Side-chain preferences of a nanobody designed against ArdA

The target is ArdA, an antirestriction protein from an unclassified Butyrivibrio; the sequence used may cover only one domain. The site spans strands, loops and helices. It is rich in acidic residues, including Asp52, Asp56, Asp67, Glu109, Glu126 and Glu153, interspersed with aromatic and aliphatic side chains such as Trp42, Leu69 and Tyr107.

Target sequence: MRKHKIKAIINPLEGIILDDKKILLGMSKSEVISLLGNADIWENCYYYFDSDLAIDFDESDKVQFIDFLGGKNGCIEPYIYGMAAFDSNADDLVEVLKSHNNDRIDYDESGYAYNINEISIGISRESTPEGVQRDIEEMKADGEYDQDYVDSELELARHWATIGMGSPNYYG

Starting nanobody: QVQLVESGGGLVRTGGSLRLSCAASGSSVRFSFVKWYRQAPGLQREWIATIGAGGRTRYASSVEGRFTGSRENEETVYLYLNNLEPEDTAVYYCEVQLRGEPPRYWGQGTQVTVSS

Computed backbone of the complex, before any changes:
Amino acid sequence: MRKHKIKAIINPLEGIILDDKKILLGMSKSEVISLLGNADIWENCYYYFDSDLAIDFDESDKVQFIDFLGGKNGCIEPYIYGMAAFDSNADDLVEVLKSHNNDRIDYDESGYAYNINEISIGISRESTPEGVQRDIEEMKADGEYDQDYVDSELELARHWATIGMGSPNYYG
Amino acid sequence: QVQLVESGGGLVRTGGSLRLSCAASGSSVRFSFVKWYRQAPGLQREWIATIGAGGRTRYASSVEGRFTGSRENEETVYLYLNNLEPEDTAVYYCEVQLRGEPPRYWGQGTQVTVSS
């Protein structure tokens, strides 16, 4: 049974709306706490919602990066340009993001992670179609084919697992 | 510069347990997702576990129920190996994606040897 998910809206280069709360790039730690309450803290990062939301601060303790870490099965579904970031097909999200970045991806980590620099968006996933194909070839070579693994990894490859938004020029 | 170090391997008897760790040596490092692989002599590298960015875990059928991955903090994850069998003998590797950084990193591996 699907859990109730919190809806978030990513407004690139500006901030997010989480339910009815605006968390903006450049906010202070105290402003974030006033909106979201006490965080789980690791160094200069605040975590919320079972670590499905992370907020990173710059050297002046201002919000620099807002990161959604829960993926399709997490507590939060972020929307960007009207598209669900995690529930949507991975390729469809990439096409929407590219359309706001002169039809380019500025960094590609073998399909596992992309940077979209003009809008300071980073996405990552746990699996890729190409990675699963290599795994299939290796399993067959060893005689240990695992259909449940393949099906699970292909499903993961169809969906992004994280999306983060940084201040202007965060990626470059 | 991120350096990943797997540790915790060793020689153990059948039925024994080990705790492997994957840790970063850089400051301000924050793991996003971590995958564990192993490579037995004469075989291809095999995926065995993933600890997702939000902490959710999943396992290969060959180890499910015996191995448990957990995130200790943003710079360290563990893989608990229980009820070990000689077939678990392999070099174990972690692969890490960092938060906000696209590159992926690999460690050099830690040897696990299970004697009968």

None of these binders was made or assayed, so all structures and effects on binding are computed predictions. Numbering runs sequentially along each chain rather than following an antibody scheme. Each step mutates the working design, the best nanobody so far, and is compared with it.

1. Pro103→Arg alters a CDR3 residue that rests against target Tyr107. The mutant is predicted to bind better and becomes the working design. The arginine only grazes Tyr107 and Glu109, while binder Phe33 gains contact with target Ser124 and Ala161. Its own contacts explain little, although added positive charge may suit this acidic surface.

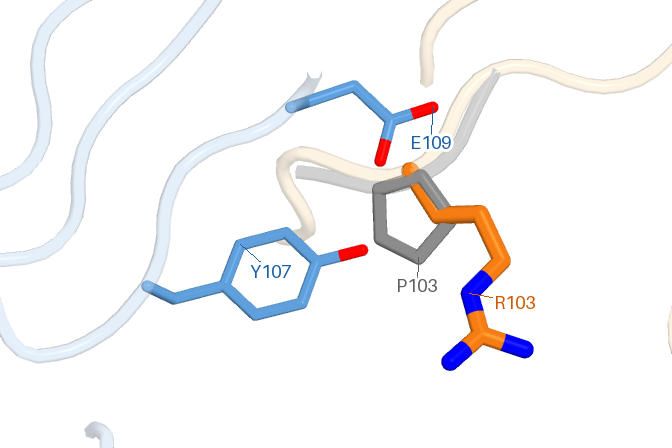
Pro103→Arg, with the old side chain in gray, the new in orange, and target Tyr107 and Glu109 in blue. Throughout, dashed lines are the polar contacts of just the one model drawn; the text follows the consensus of the predictions, so the two can differ.

2. Arg58→Tyr replaces a CDR2 residue that forms salt bridges with target Glu126 and Glu153 and touches Leu156. The modelled interface deteriorates sharply. Tyrosine merely brushes Glu126, and binder Phe33 loses several contacts. Binder Lys35 now pairs with Glu153, but apparently cannot make up for the missing arginine.

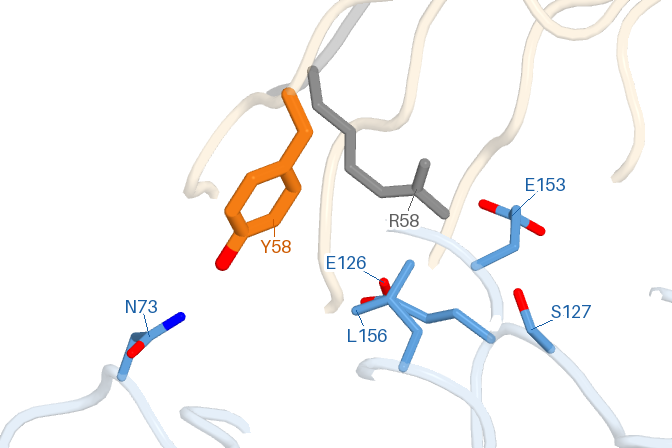
Arg58→Tyr near target Glu126, Glu153 and Leu156.

3. Pro102→Leu changes a CDR3 residue lying against target Tyr107, Ala113 and Asn115. Predicted binding is about the same, and proline stays. Leucine contacts Ala113 and Gly122; hydrogen bonds appear elsewhere, while binder Arg104 loses its salt bridge to target Glu109. Gains and losses plausibly cancel.

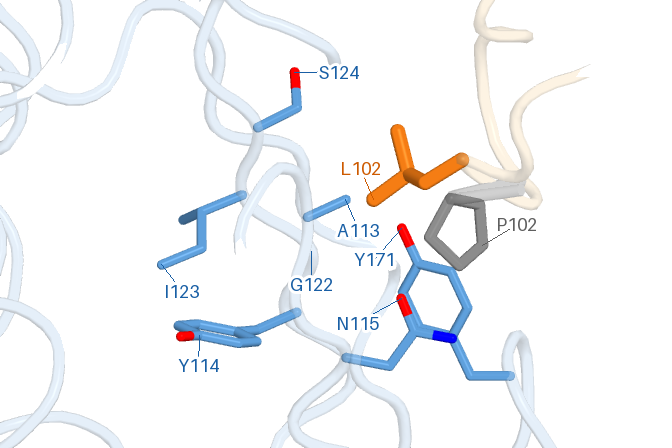
Pro102→Leu near target Ala113, Asn115 and Gly122.

4. Arg56→Phe acts on the CDR2 residue that pairs with target Asp52. This variant is predicted to bind far worse. Phenylalanine finds no lasting partner on the target, probably because an uncharged ring offers little to an aspartate. The salt bridge from binder Arg104 also disappears.

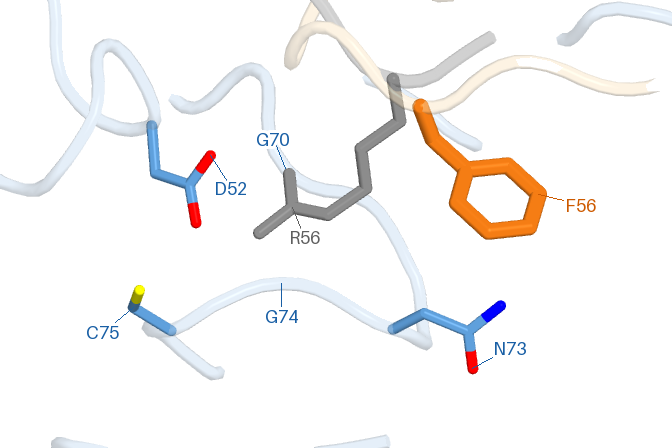
Arg56→Phe near target Asp52 and Gly70.

5. Arg104→His concerns a CDR3 residue that contacts target Glu109 and Tyr112, holding the glutamate through both a salt bridge and a backbone hydrogen bond. The modelled interface deteriorates. Histidine preserves all but the salt bridge, and binder Phe33 loses some packing. Being shorter and usually neutral, it is probably a poorer partner for Glu109.

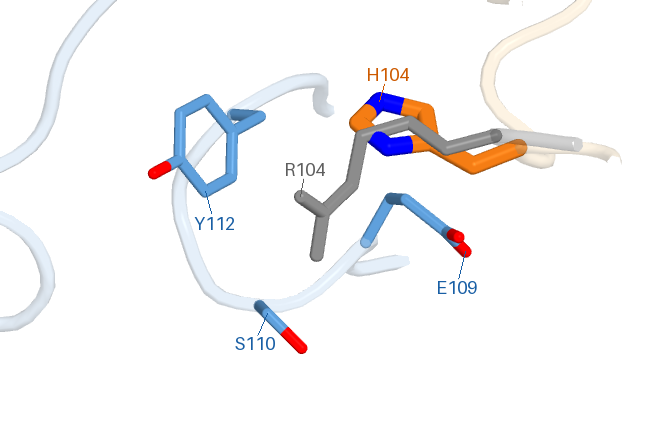
Arg104→His beside target Glu109 and Tyr112.

6. Arg104→Ala trims the same partner of target Glu109 and Tyr112 to a methyl group. The design is predicted to bind worse. Alanine still touches Glu109 and keeps the backbone hydrogen bond, but forfeits the salt bridge and the Tyr112 contact, suggesting that the backbone cannot substitute for the long, charged side chain.

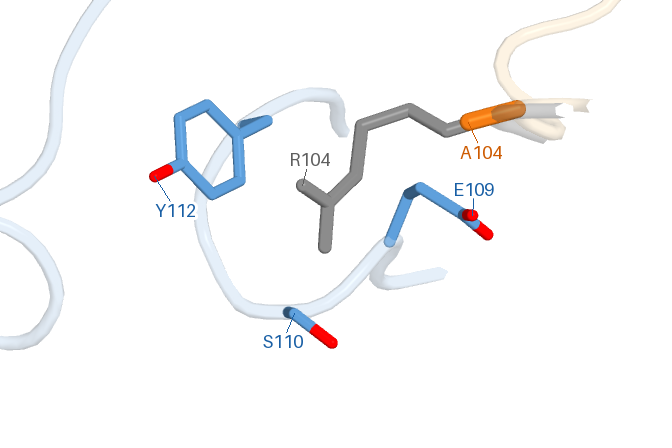
Arg104→Ala beside target Glu109 and Tyr112.

7. Arg103→Asn revisits the residue that skims target Tyr107 and Glu109. Worse binding is predicted. Asparagine makes equally faint contact, and neighbouring Arg104 loses its salt bridge. Since arginine outperforms both neutral residues tried here, its benefit may lie in longer-range attraction to the acidic target.

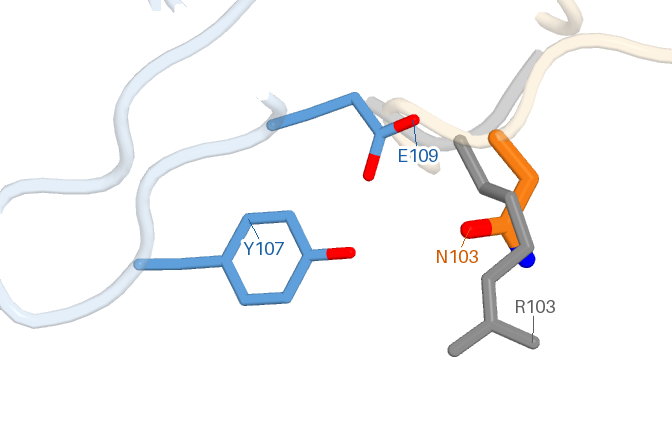
Arg103→Asn near target Tyr107 and Glu109.

8. Arg104→Asp reverses the charge of the residue bound to target Glu109 and Tyr112. The modelled interface deteriorates severely. All the arginine's contacts vanish, and the aspartate sits close to Glu109. Repulsion between the carboxylates would explain why this costs more than histidine or alanine.

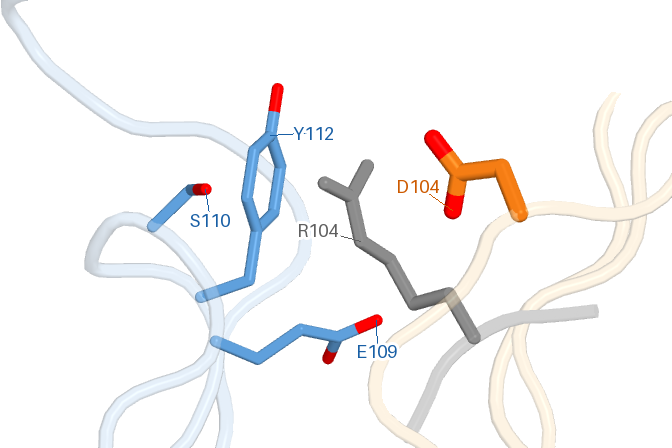
Arg104→Asp beside target Glu109 and Tyr112.

9. Pro102→Arg returns to the proline adjoining target Tyr107, Ala113 and Asn115. The modelled interface is essentially no better or worse, so proline remains. Arginine pairs with target Asp67, touches Ala113 and hydrogen-bonds to the Gly122 backbone. As with leucine, binder Arg104 loses its salt bridge, which may offset the new contacts.

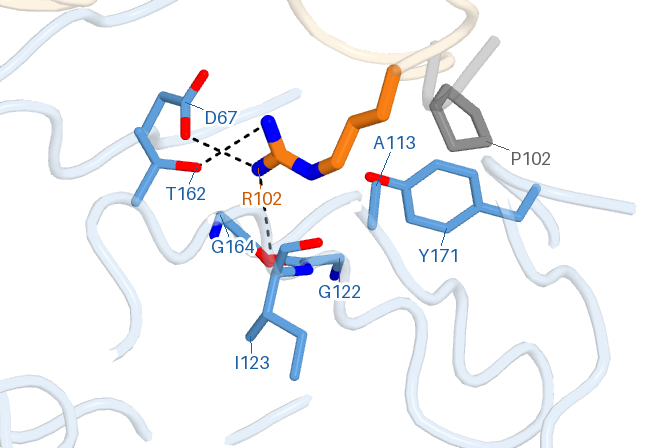
Pro102→Arg near target Asp67, Ala113 and Gly122.

10. Gly54→Ala adds a methyl group to a CDR2 residue whose backbone hydrogen-bonds to that of target Leu69. The modelled interface improves, and the mutation joins the working design. Alanine trades that bond for packing against Ser51 and Leu69, while binder Arg56 gains a hydrogen bond to the backbone of target Gly70. The methyl probably fills a small gap and may steady the loop.

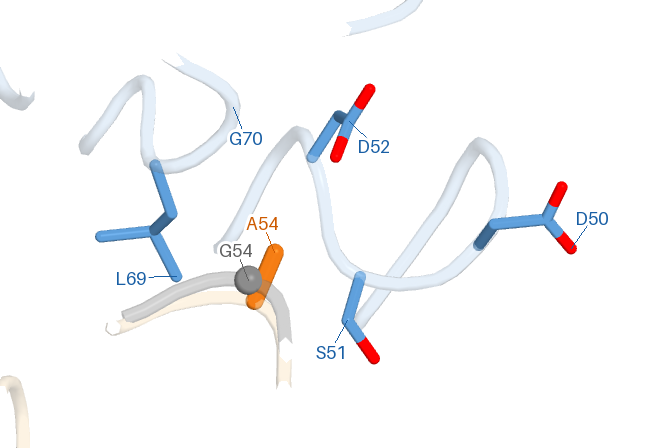
Gly54→Ala near target Ser51, Leu69 and Gly70.

11. Ala53→Leu enlarges the adjacent CDR2 residue, which also touches target Leu69. The result is predicted to bind worse. Leucine reaches no new partner, and binder Phe33 loses contact with target Ser124 and Thr162. The extra bulk may disturb the fit nearby.

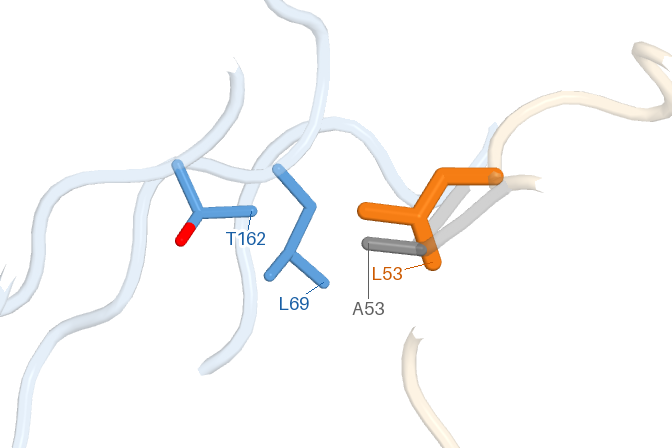
Ala53→Leu near target Leu69 and Thr162.

12. Phe33→Arg replaces the CDR1 ring nestled among target Ser124, Arg125, Glu126, Ala161 and Thr162. The mutant is predicted to bind much worse. The nanobody adopts a different pose, in which the arginine has no stable target contact. Despite the site's overall acidity, this patch appears to need nonpolar packing.

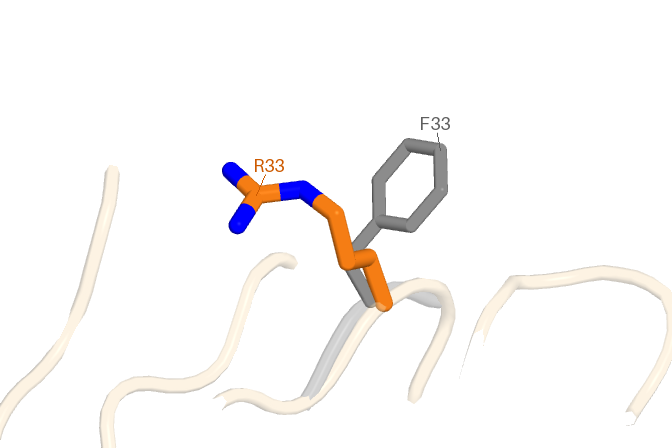
Phe33→Arg, with the old binder laid onto the new pose and no target residue close enough to be drawn.

13. Phe33→Asn puts a small amide in place of the ring that spans target Ser124 to Glu126, Ala161 and Thr162. The modelled interface deteriorates markedly. Asparagine retains only the Glu126 contact, and binder Arg56 and Arg104 lose hydrogen bonds. Both substitutions suggest that the broad hydrophobic ring helps seat the whole nanobody.

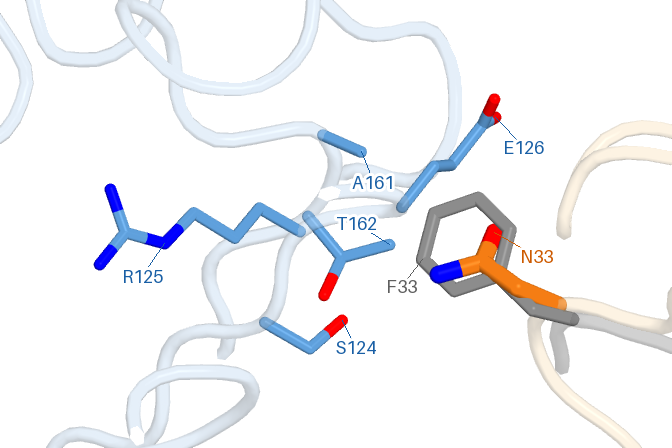
Phe33→Asn among target Ser124, Arg125, Glu126, Ala161 and Thr162.

14. Gly100→Lys introduces a side chain where CDR3 makes only glancing contact with target Phe65, Asp67, Tyr170 and Tyr171. This design is predicted to bind better and is carried forward. Lysine forms a salt bridge with target Asp56 and lies against Phe65 and Tyr170, while binder Arg99 gains a hydrogen bond to target Tyr47. Lysine likely fits because its hydrocarbon stem suits the rings and its charged tip suits the acid.

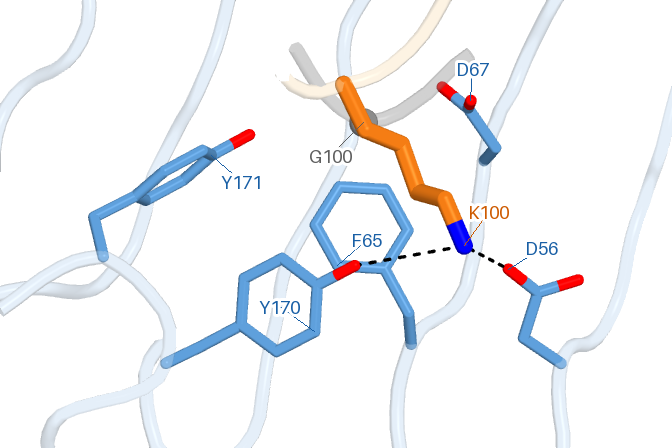
Gly100→Lys near target Asp56, Phe65 and Tyr170.

15. Arg104→Ser shortens the residue that still engages target Glu109 and Tyr112. The modelled interface deteriorates. Only its backbone hydrogen bond to Glu109 survives, presumably because a small hydroxyl side chain supplies neither arginine's reach nor its charge.

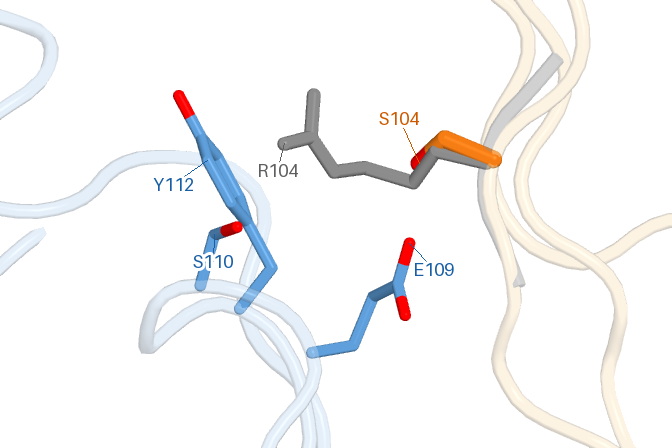
Arg104→Ser beside target Glu109 and Tyr112.

16. Pro102→Leu recurs in the updated working design, where proline contacts target Tyr107 and Ala113. Predicted binding hardly changes, and proline is retained. Leucine again meets Ala113 and Gly122, and hydrogen bonds form elsewhere, but binder Arg104 loses its salt bridge. The exchange once more seems even.

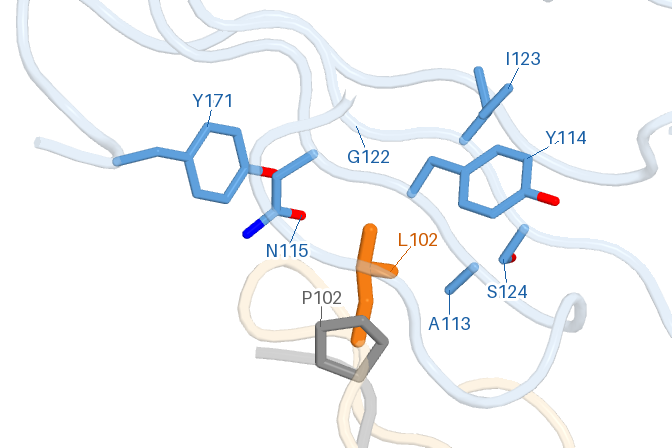
Pro102→Leu near target Ala113 and Gly122.

17. Arg104→Ala is also repeated, removing the side chain that meets target Glu109 and Tyr112. It is again predicted to bind worse. Alanine now scarcely reaches Glu109, and although binder Arg103 gains contact with that glutamate, it apparently cannot stand in for its neighbour.

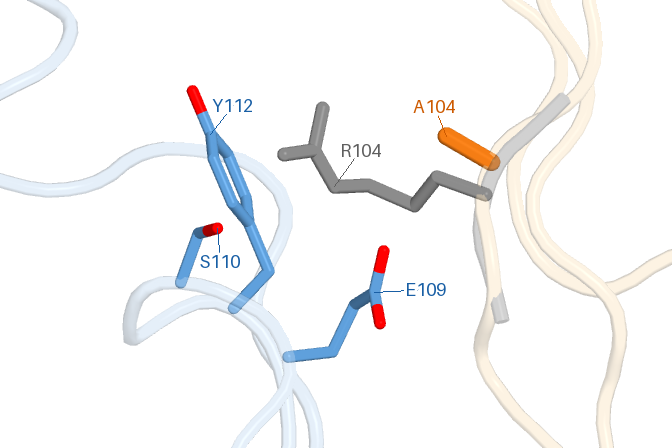
Arg104→Ala near target Glu109 and Tyr112.

18. Arg58→Glu inverts the charge of the residue that bridges target Glu126 and Glu153 and touches Leu156. Far worse binding is predicted. Those contacts disappear, and the new glutamate lies near Glu153. Repulsion may contribute, but neutral tyrosine also fares very poorly, so losing the arginine is probably the main cost.

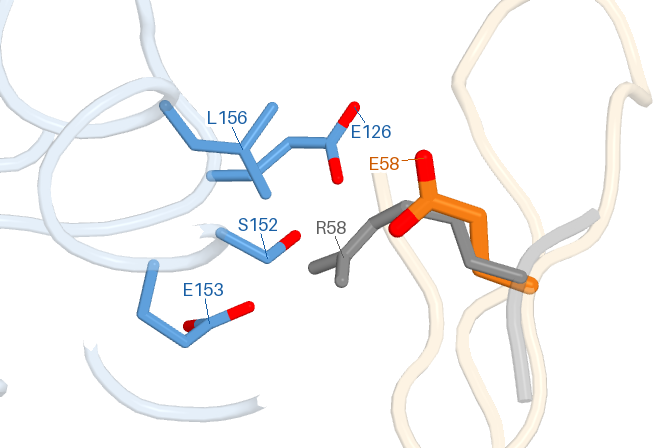
Arg58→Glu near target Glu126, Glu153 and Leu156.

The best design overall carries Gly54→Ala + Gly100→Lys + Pro103→Arg. It is predicted to bind far better than the starting nanobody, and its interface is modelled with confidence.

Final nanobody: QVQLVESGGGLVRTGGSLRLSCAASGSSVRFSFVKWYRQAPGLQREWIATIGAAGRTRYASSVEGRFTGSRENEETVYLYLNNLEPEDTAVYYCEVQLRKEPRRYWGQGTQVTVSS

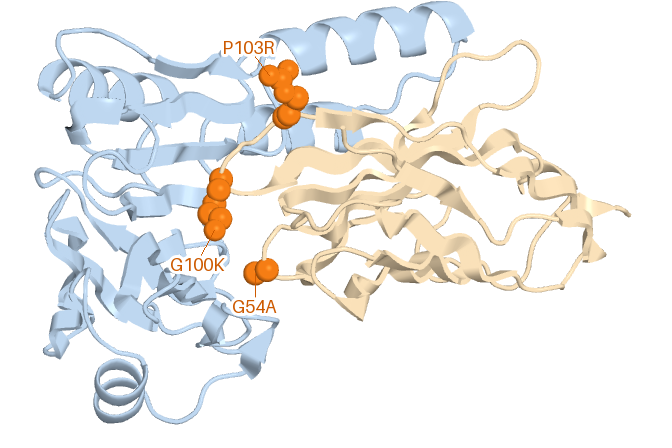
The final complex, with the target in pale blue, the binder in pale orange, and side chains that differ from the start as orange spheres.

Against this target, the predictions favor positive side chains placed opposite particular acids: binder Arg58 facing Glu126 and Glu153, Arg56 facing Asp52, Arg104 facing Glu109, and Lys100 facing Asp56. They also favor arginine at binder position 103, despite its slight contact. Binder Arg30 and Arg99 form further salt bridges, and framework residues touch target Trp42, Asp142 and Tyr149, but none of these positions is varied.

Shape matters too. The predictions favor the ring of binder Phe33 against the patch around target Ser124 and Ala161, and small alanines at binder positions 53 and 54 beside target Leu69. Position 102 accepts proline, leucine or arginine about equally, so an extra salt bridge need not help. They argue against polar or charged replacements for Phe33, added bulk at position 53, neutral replacements for Arg56, Arg58, Arg103 or Arg104, and acidic side chains at positions 58 and 104.